Swaps in a minibinder against Lon protease

Our target is the proteolytic domain of Lon protease from Clostridium acetobutylicum.

Target sequence: EDKIGVVTGMAWTAYGGDTLPVEAVIMPGNGKLQLTGQLGDVMKESAQAGYSYVRANSVKYGIDKEFYKNKDIHVHVPEGAVPKDGPSAGVTMITAMVSALSDKKVKHNVAMTGEITLTGRVLAIGGLKEKTLAAYRAGVDTIIIPKQNEKDINKVPKAIRGKIKFILAEEVDTVLENALIG

Starting binder: GEGERRRFARWLQRESIEVLGEIDALLDSDDDDAETRARLRRAYRRHDRLMAILYEEFPDDLTLRL

In silico complex, binder last:
């Protein structure tokens, strides 16, 4: 079901891929970003970069340019007991924050992966094969991936490659346009 | 004991990787007959069971890479 502030992310381990929700909620505050879910240092830094990007580009996304003066954001990634790390949820966290701040729902059938830069570029990731299989098994039919990973699509088993729509993104704007409703 | 617990974790890890290899092979074949689908379903169920134990009993042996 399409929800505000909940985005399907993709992860992988040596033992297989998985999908996991990235949740963002807004509360009264003064511009703090709180992060929970056993996130490692790289992922925490990625979240901070995403927050800065959203803050710098708020008006473009229909968000009050001064939201930080009276709102905090909490990003949580279940399952809370399992350690999580890496830069490739950058687009996922940005999408969750923009969804929550702009009151736009996220398409439930879309998963995503991508590292972000402060200027809104989307960088290549690892584990596309494992991530795609996990998304497919979770009932996702569309995944947004970095343009630079187009070459890795042929590593995805043929049986599932044709059942997943791959949206190639070079910029955060492409991710948001394809993931948000409204 | 601790030694038995670590051997169990390593066994789960190896079995998970082996089942993934089986899943990959089944998905890479062009066969889509009933036998292939049944084998795939069994492999998925086995992998799910192995991962459930890893998540529950050995979460520190997992780091989800995003």
């Amino acid at each position: 079901e399409d929800k505000i502030g909940v985005v399907t992310g993709m992860a992988w381990t040596a033992y297989g891929g998985d999908t996991l929700p990235v949740e963002a909620v807004i509360m009264p505050g003064n511009g703090k970003l709180q992060l929970t879910g056993q996130l490692g240092d790289v992922m925490k830094e990625s979240a901070q970069a995403g927050y800065s990007y959203v803050r710098a580009n708020s008006v473009k996304y229909g968000i009050d340019k001064e939201f930080y003066k009276n709102k905090d954001i909490h990003v949580h990634v279940p399952e809370g007991a399992v350690p999580k790390d890496g830069p490739s949820a950058g687009v996922t966290m940005i999408t969750a924050m923009v969804s929550a701040l702009s009151d736009k729902k996220v398409k439930h059938n879309v998963a995503m992966t991508g590292e972000i830069t402060l200027t809104g570029r989307v960088l290549a990731i690892g584990g596309l094969k494992e991530k795609t299989l996990a998304a497919y098994r979770a009932g996702v039919d569309t995944i947004i991936i970095p343009k630079q990973n187009e070459k890795d699509i042929n590593k995805v088993p043929k049986a599932i490659r044709g059942k997943i729509k791959f949206i190639l993104a070079e910029e955060v704007d492409t991710v948001l346009e394809n993931a948000l409703i409204g | 004991g601790e030694g038995e617990r670590r051997r169990f974790a390593r066994w789960l890890q190896r079995e998970s990787i082996e089942v993934l290899g089986e899943i990959d092979a089944l998905l890479d074949s062009d066969d889509d007959d009933a036998e292939t689908r049944a084998r795939l379903r069994r492999a998925y169920r086995r992998h799910d069971r192995l991962m459930a134990i890893l998540y529950e009993e050995f979460p520190d042996d997992l780091t989800l890479r995003l």

Every structure and binding effect described here is a computed prediction, not a measurement.

Candidate 1. We begin with D60→L, in the binder's tail loop, where the aspartate only grazes target P83. The swap yields a predicted binder equivalent to the starting design, which remains the incumbent. Leucine does settle against P83, while binder P59 reaches target A81 and binder Q13 hydrogen-bonds to target Y15. These additions apparently count for little.

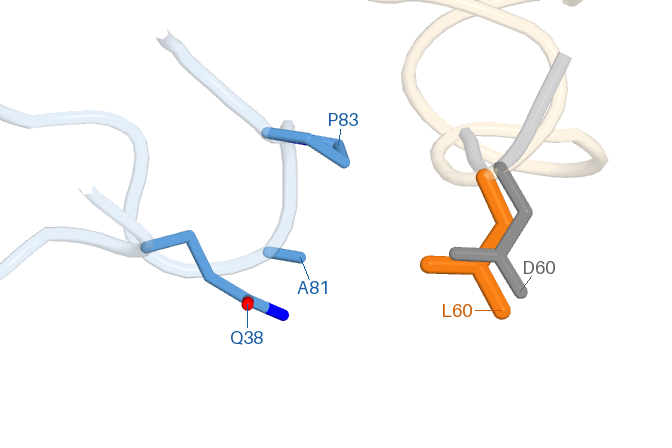
D60→L near target A81 and P83, with the old side chain in gray, the new one in orange and target residues in blue. In every panel, a dashed line is a polar contact in that particular model; only those that persist from model to model count as bonds in the text.

Candidate 2. Two residues along, we have L62→E. This leucine rests against target Y15. The swap makes predicted binding much weaker, and we keep the incumbent. The model can no longer place the binder reliably, so we have no new contacts to inspect. Plausibly, a charged carboxylate is a poor substitute for a hydrocarbon beside that aromatic ring.

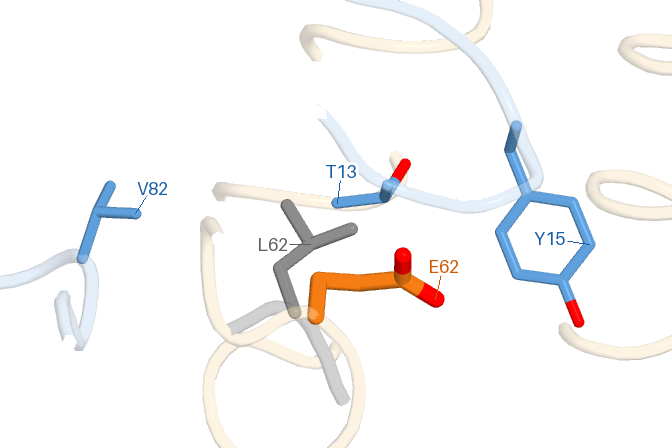
L62→E with target T13, Y15 and V82.

Candidate 3. Next comes Y55→K, in the binder's second helix, where the tyrosine hydrogen-bonds to target D18. With this swap, the complex is expected to be more stable, and we have a new incumbent. Lysine forms a salt bridge with D18 and lies against target V82. Elsewhere, binder L27 picks up target I160 and binder Y44 gains a backbone hydrogen bond with target R137, while binder L64 loses target A11. Lysine probably suits this spot because it offers both a positive tip for the acid and a carbon chain for the valine.

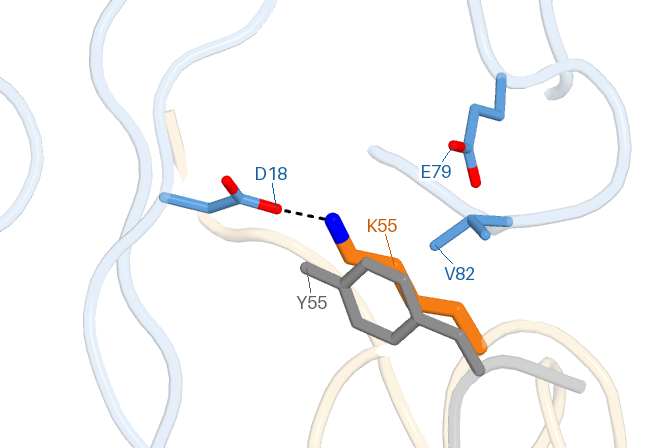
Y55→K with target D18, E79 and V82.

Candidate 4. Now take L66→K, at the binder's last residue. The leucine sits among target A11, L20, M43, K84 and A89, and its backbone hydrogen-bonds to target D85 and S88. The predicted verdict is a severely impaired binder, so the incumbent stays. Lysine keeps the hydrogen bonds and still touches target L20, M43 and A89, but trades A11 and K84 for S88. The likely cost is putting a charge into a largely nonpolar pocket, where it must give up water.

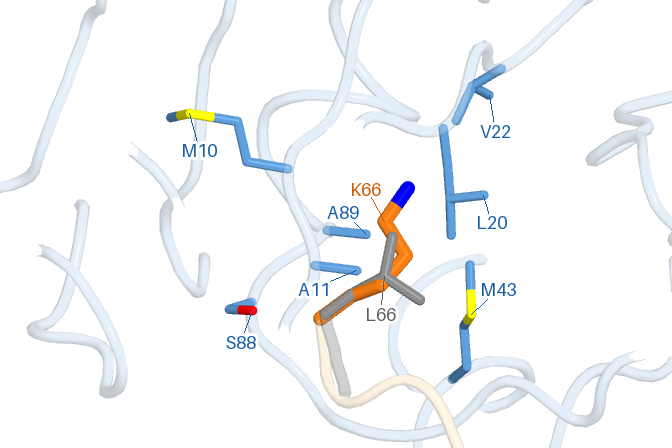
L66→K with target M10, A11, L20, V22, M43, S88 and A89.

Candidate 5. In the binder's first helix, L20→V shortens a side chain that contacts target Y15 and G16. The computed call is no change, and the swap is not kept. Valine holds Y15 but misses G16. Binder S16 gains contact with Y15 as binder M51 loses it, and binder L27 lets go of target I160. A smaller nonpolar residue seems to be enough here.

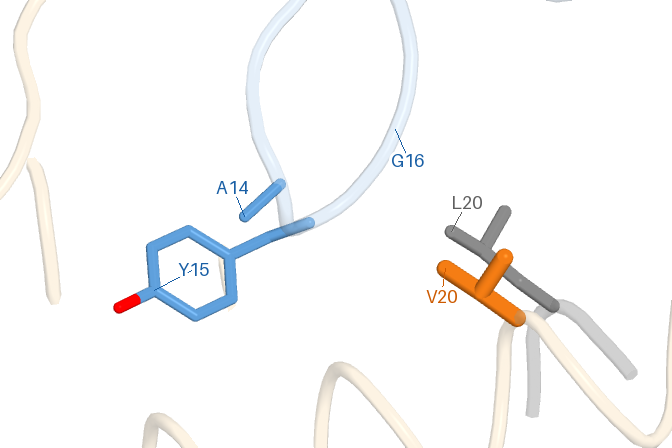
Binder swap L20→V with target A14, Y15 and G16.

Candidate 6. Back in the tail, we try R65→I. The arginine leans on target W12, and the two share a backbone hydrogen bond. The predicted outcome is no real change in binding, and the incumbent stands. Isoleucine preserves both interactions, although binder L66 loses one hydrogen bond to target S88. This suggests that the backbone pairing matters more than the arginine's charge.

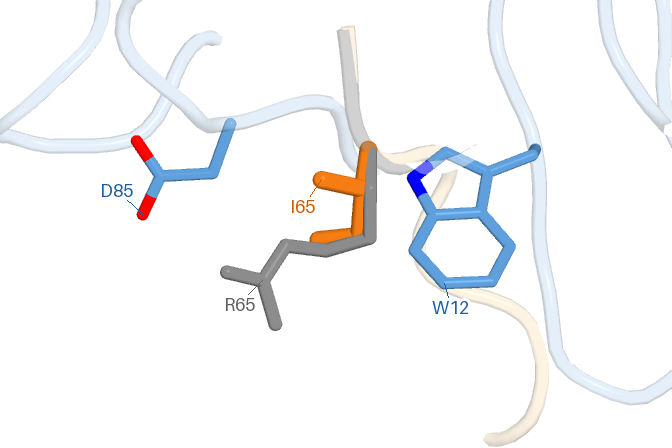
R65→I with target W12 and D85.

Candidate 7. S16→A removes a hydroxyl from the binder's first helix, where the serine just brushes target Y15. This yields a binder predicted to match the incumbent, and we leave the swap behind. Alanine is just as marginal against Y15, so the hydroxyl probably contributes little.

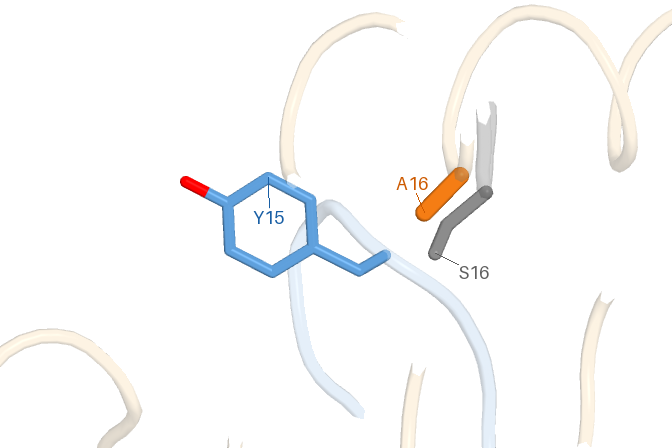
S16→A beside target Y15.

Candidate 8. Here we combine three binder swaps, L20→M/K55→E/L64→A. Binder L20 touches target Y15 and G16, and K55 engages target D18 and V82. Binder L64 lies against target V82 and K84, with backbone hydrogen bonds to P83 and D85. Together the swaps make modelled binding far weaker, and none is kept. No dependable bound structure emerges. Glutamate would face the like-charged D18, and alanine would remove much of the leucine's packing, but we cannot apportion the blame among the three.

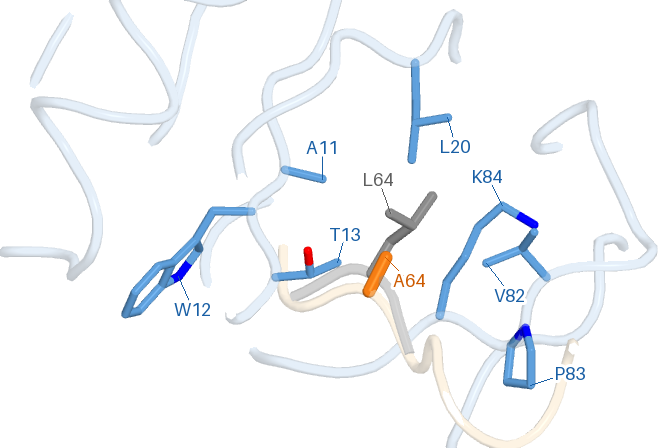
L64→A with target A11, W12, T13, L20, V82, P83 and K84.

Candidate 9. We return to the binder's last residue with L66→V, replacing the leucine in the pocket around target A11, L20, M43, K84 and A89. The complex is expected to be as stable as before, so we retain leucine. Valine loses A11, K84 and one hydrogen bond to S88, keeps the other three pocket residues, and adds contact with target G86 and S88. Lysine lost the same two packing partners, which points to its charge as the real trouble.

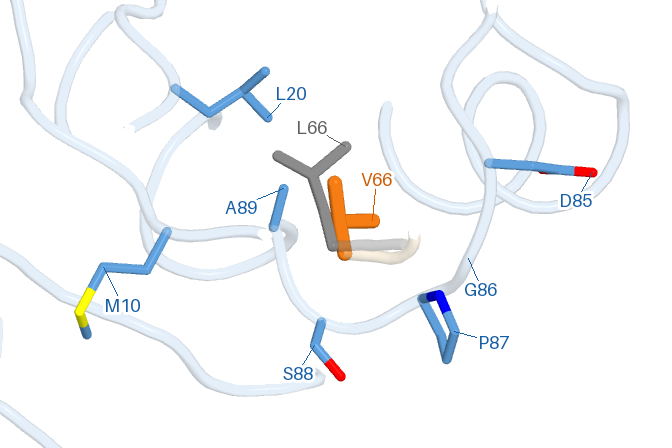
L66→V with target M10, L20, D85, G86, P87, S88 and A89.

Candidate 10. Consider I17→V/L27→I/R65→K. In the first helix, binder I17 touches target Y15, and binder L27 spans target L133, P157 and I160. In the tail, R65 lies along target W12. The prediction this time is a badly impaired binder, and the incumbent remains. Valine still meets Y15, but isoleucine holds only I160, and lysine keeps only the backbone bond to W12. The salt bridge from binder D24 to target K129 also disappears. Isoleucine branches closer to the backbone than leucine and may unseat this end of the helix, though the candidate does not isolate that swap.

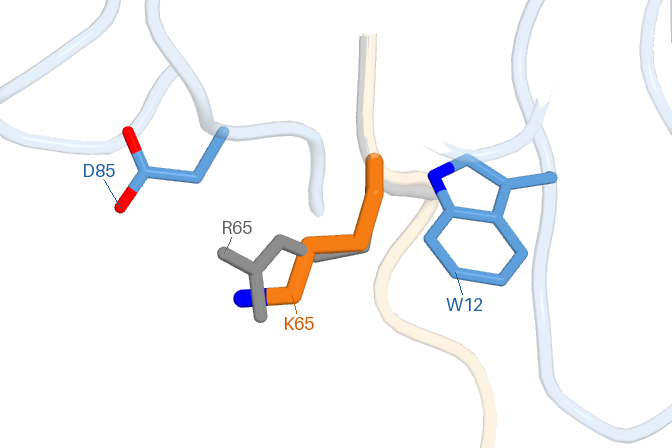
R65→K with target W12 and D85.

Candidate 11. In Q13→K/M51→F/L62→I, the binder's first helix, second helix and tail each receive a swap, and all three old residues touch target Y15. The computed call is a gain, and the trio enters the incumbent. All three new residues keep Y15. Phenylalanine also reaches target G16 and D18, and isoleucine adds target V82. Binder L54 joins in at Y15 and binder L64 regains target A11, while binder L66 drops a hydrogen bond to target S88. Fuller packing around the tyrosine is a reasonable explanation, but the credit belongs to the group.

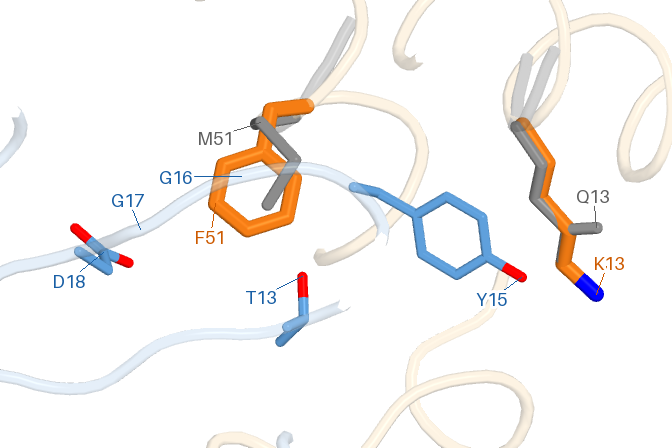
M51→F and Q13→K with target T13, Y15, G16, G17 and D18.

Candidate 12. Next is D24→F, in the binder's first helix, where the aspartate forms a salt bridge with target K129. The predicted outcome is a gain in binding, and we carry the swap forward. The ring spreads across target K129, E130, L133 and P157. Binder S16 and T63 gain contact with target Y15 and D85, respectively. Meanwhile binder L20 leaves Y15, F51 leaves target D18, and Y44 loses its backbone bond with target R137. Even charged residues have nonpolar stems, and covering those along with a leucine and a proline seems worth more than the ion pair.

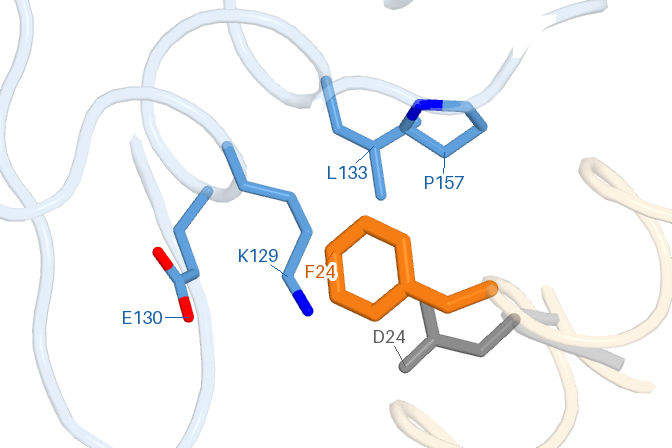
D24→F with target K129, E130, L133 and P157.

Candidate 13. L66→A trims the binder's terminal leucine, which contacts target A11, L20, M43, K84 and A89, down to a methyl group. This yields a modelled binder on a par with the incumbent, which we keep. Alanine touches only A11, and binder L64 loses target L20. The backbone, however, still bonds to target D85 and S88 and now also to G86. Those bonds may be what anchors this residue, making a filled pocket optional.

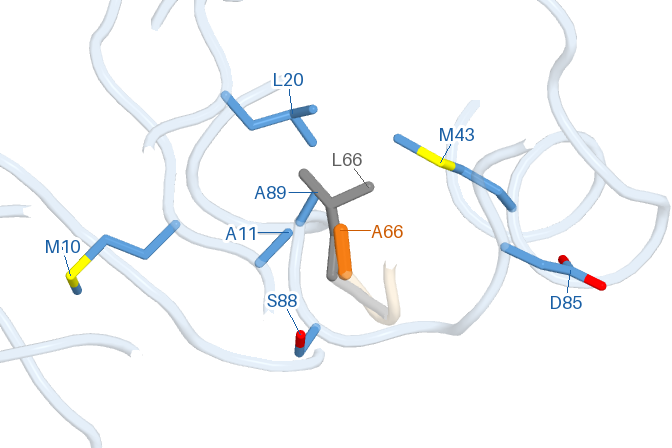
L66→A with target M10, A11, L20, M43, D85, S88 and A89.

Candidate 14. Now we try E56→N/E57→R/R65→K. The two glutamates, in the binder's second helix, have no lasting contact with the target. Binder R65 touches target W12 and D85 and pairs with the W12 backbone. The swaps make predicted binding no different, and none is adopted. The new residues at 56 and 57 also stay clear of the target, which probably explains the tolerance. Lysine retains only the backbone bond.

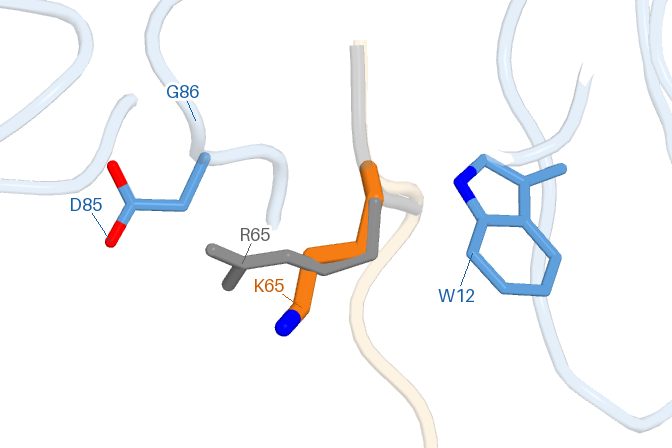
R65→K, one of three swaps in this candidate, with target W12, D85 and G86.

Candidate 15. Here is R65→K alone, replacing the same arginine against target W12 and D85. We expect a complex as stable as before, so the incumbent is unchanged. Lysine keeps the backbone bond and the packing on W12, losing only D85. Although the incumbent has since changed, this shifts suspicion in candidate 10 toward I17→V and L27→I.

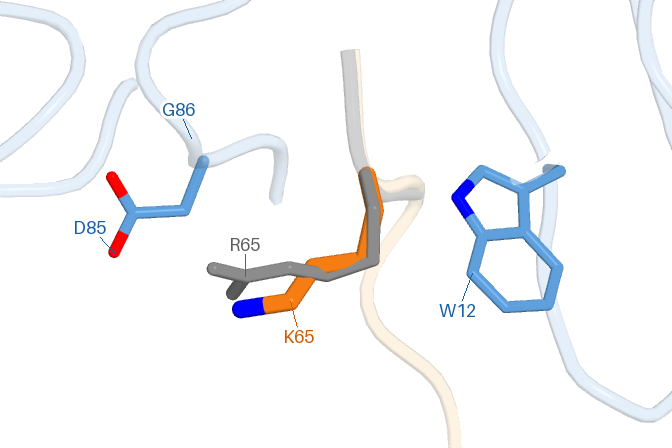
R65→K by itself, with target W12, D85 and G86.

Candidate 16. D60→N neutralizes the binder aspartate at the fringe of target P83. The computed verdict is an equivalent binder, and we keep aspartate. Asparagine hardly reaches P83 either. With acid, amide and leucine all faring alike, this position appears peripheral.

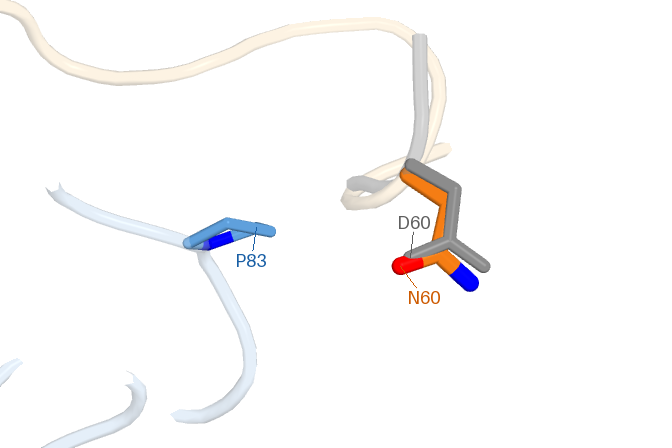
D60→N beside target P83.

Candidate 17. Take K13→S/I62→W/L64→D. Binder K13 touches target Y15, and I62 touches both Y15 and V82. Binder L64 sits among target A11, L20, V82 and K84, its backbone bonded to P83 and D85. The predicted call is a large loss, and the incumbent holds. Serine hydrogen-bonds to Y15, and tryptophan keeps Y15 but trades V82 for target T13. Aspartate retains the backbone bonds, yet also loses V82 and brings its charge close to target D18. That repulsion in a mostly nonpolar site is a likely culprit, although the bulky tryptophan or the serine could contribute.

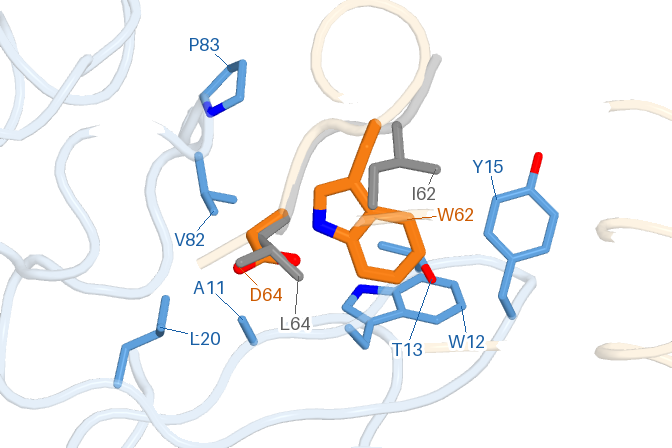
L64→D and I62→W with target A11, W12, T13, Y15, L20, V82 and P83.

The best design overall is candidate 12, carrying Q13→K/D24→F/M51→F/Y55→K/L62→I. It is predicted to bind far better than the starting design, and its interface is modelled with confidence.

Final binder: GEGERRRFARWLKRESIEVLGEIFALLDSDDDDAETRARLRRAYRRHDRLFAILKEEFPDDITLRL

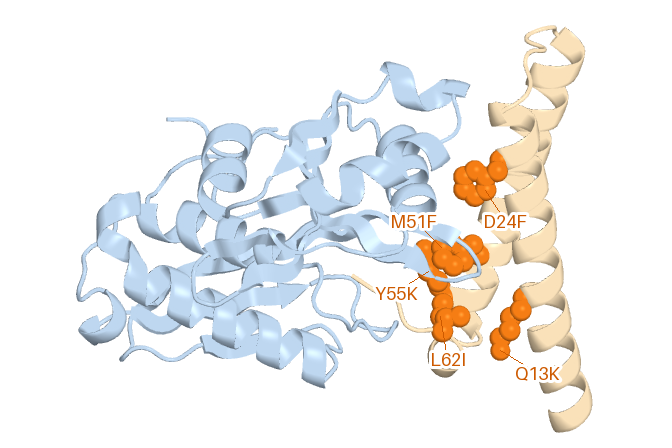
The whole final complex, with the target in pale blue, the binder in pale orange and the side chains that differ from the start as orange spheres.

So what does this target want? The predictions favor close packing around target Y15, supplied by binder K13, S16, I17, F51, L54 and I62, with binder H47 hydrogen-bonding to the tyrosine's backbone. They favor a medium-sized nonpolar side chain at binder position 62, where glutamate fares very poorly. Nearby, they prefer lysine to tyrosine at binder position 55, pairing with target D18 and lying on V82.

On the patch around target K129, L133 and P157, they favor phenylalanine over aspartate at binder position 24. Binder D48 keeps its salt bridge to target R137 in the final design, though we never test it.

The tail appears to hold largely through backbone hydrogen bonds from binder positions 64 to 66 to target W12, P83, D85 and S88. Position 66 accepts leucine, valine or alanine, while lysine is one to avoid. Leucine is the cautious choice at binder positions 27 and 64, though the evidence there comes only from combined swaps, as does the case against acids near target D18. Binder positions 16, 20, 56, 57, 60 and 65 tolerate changes we try, with no predicted gain.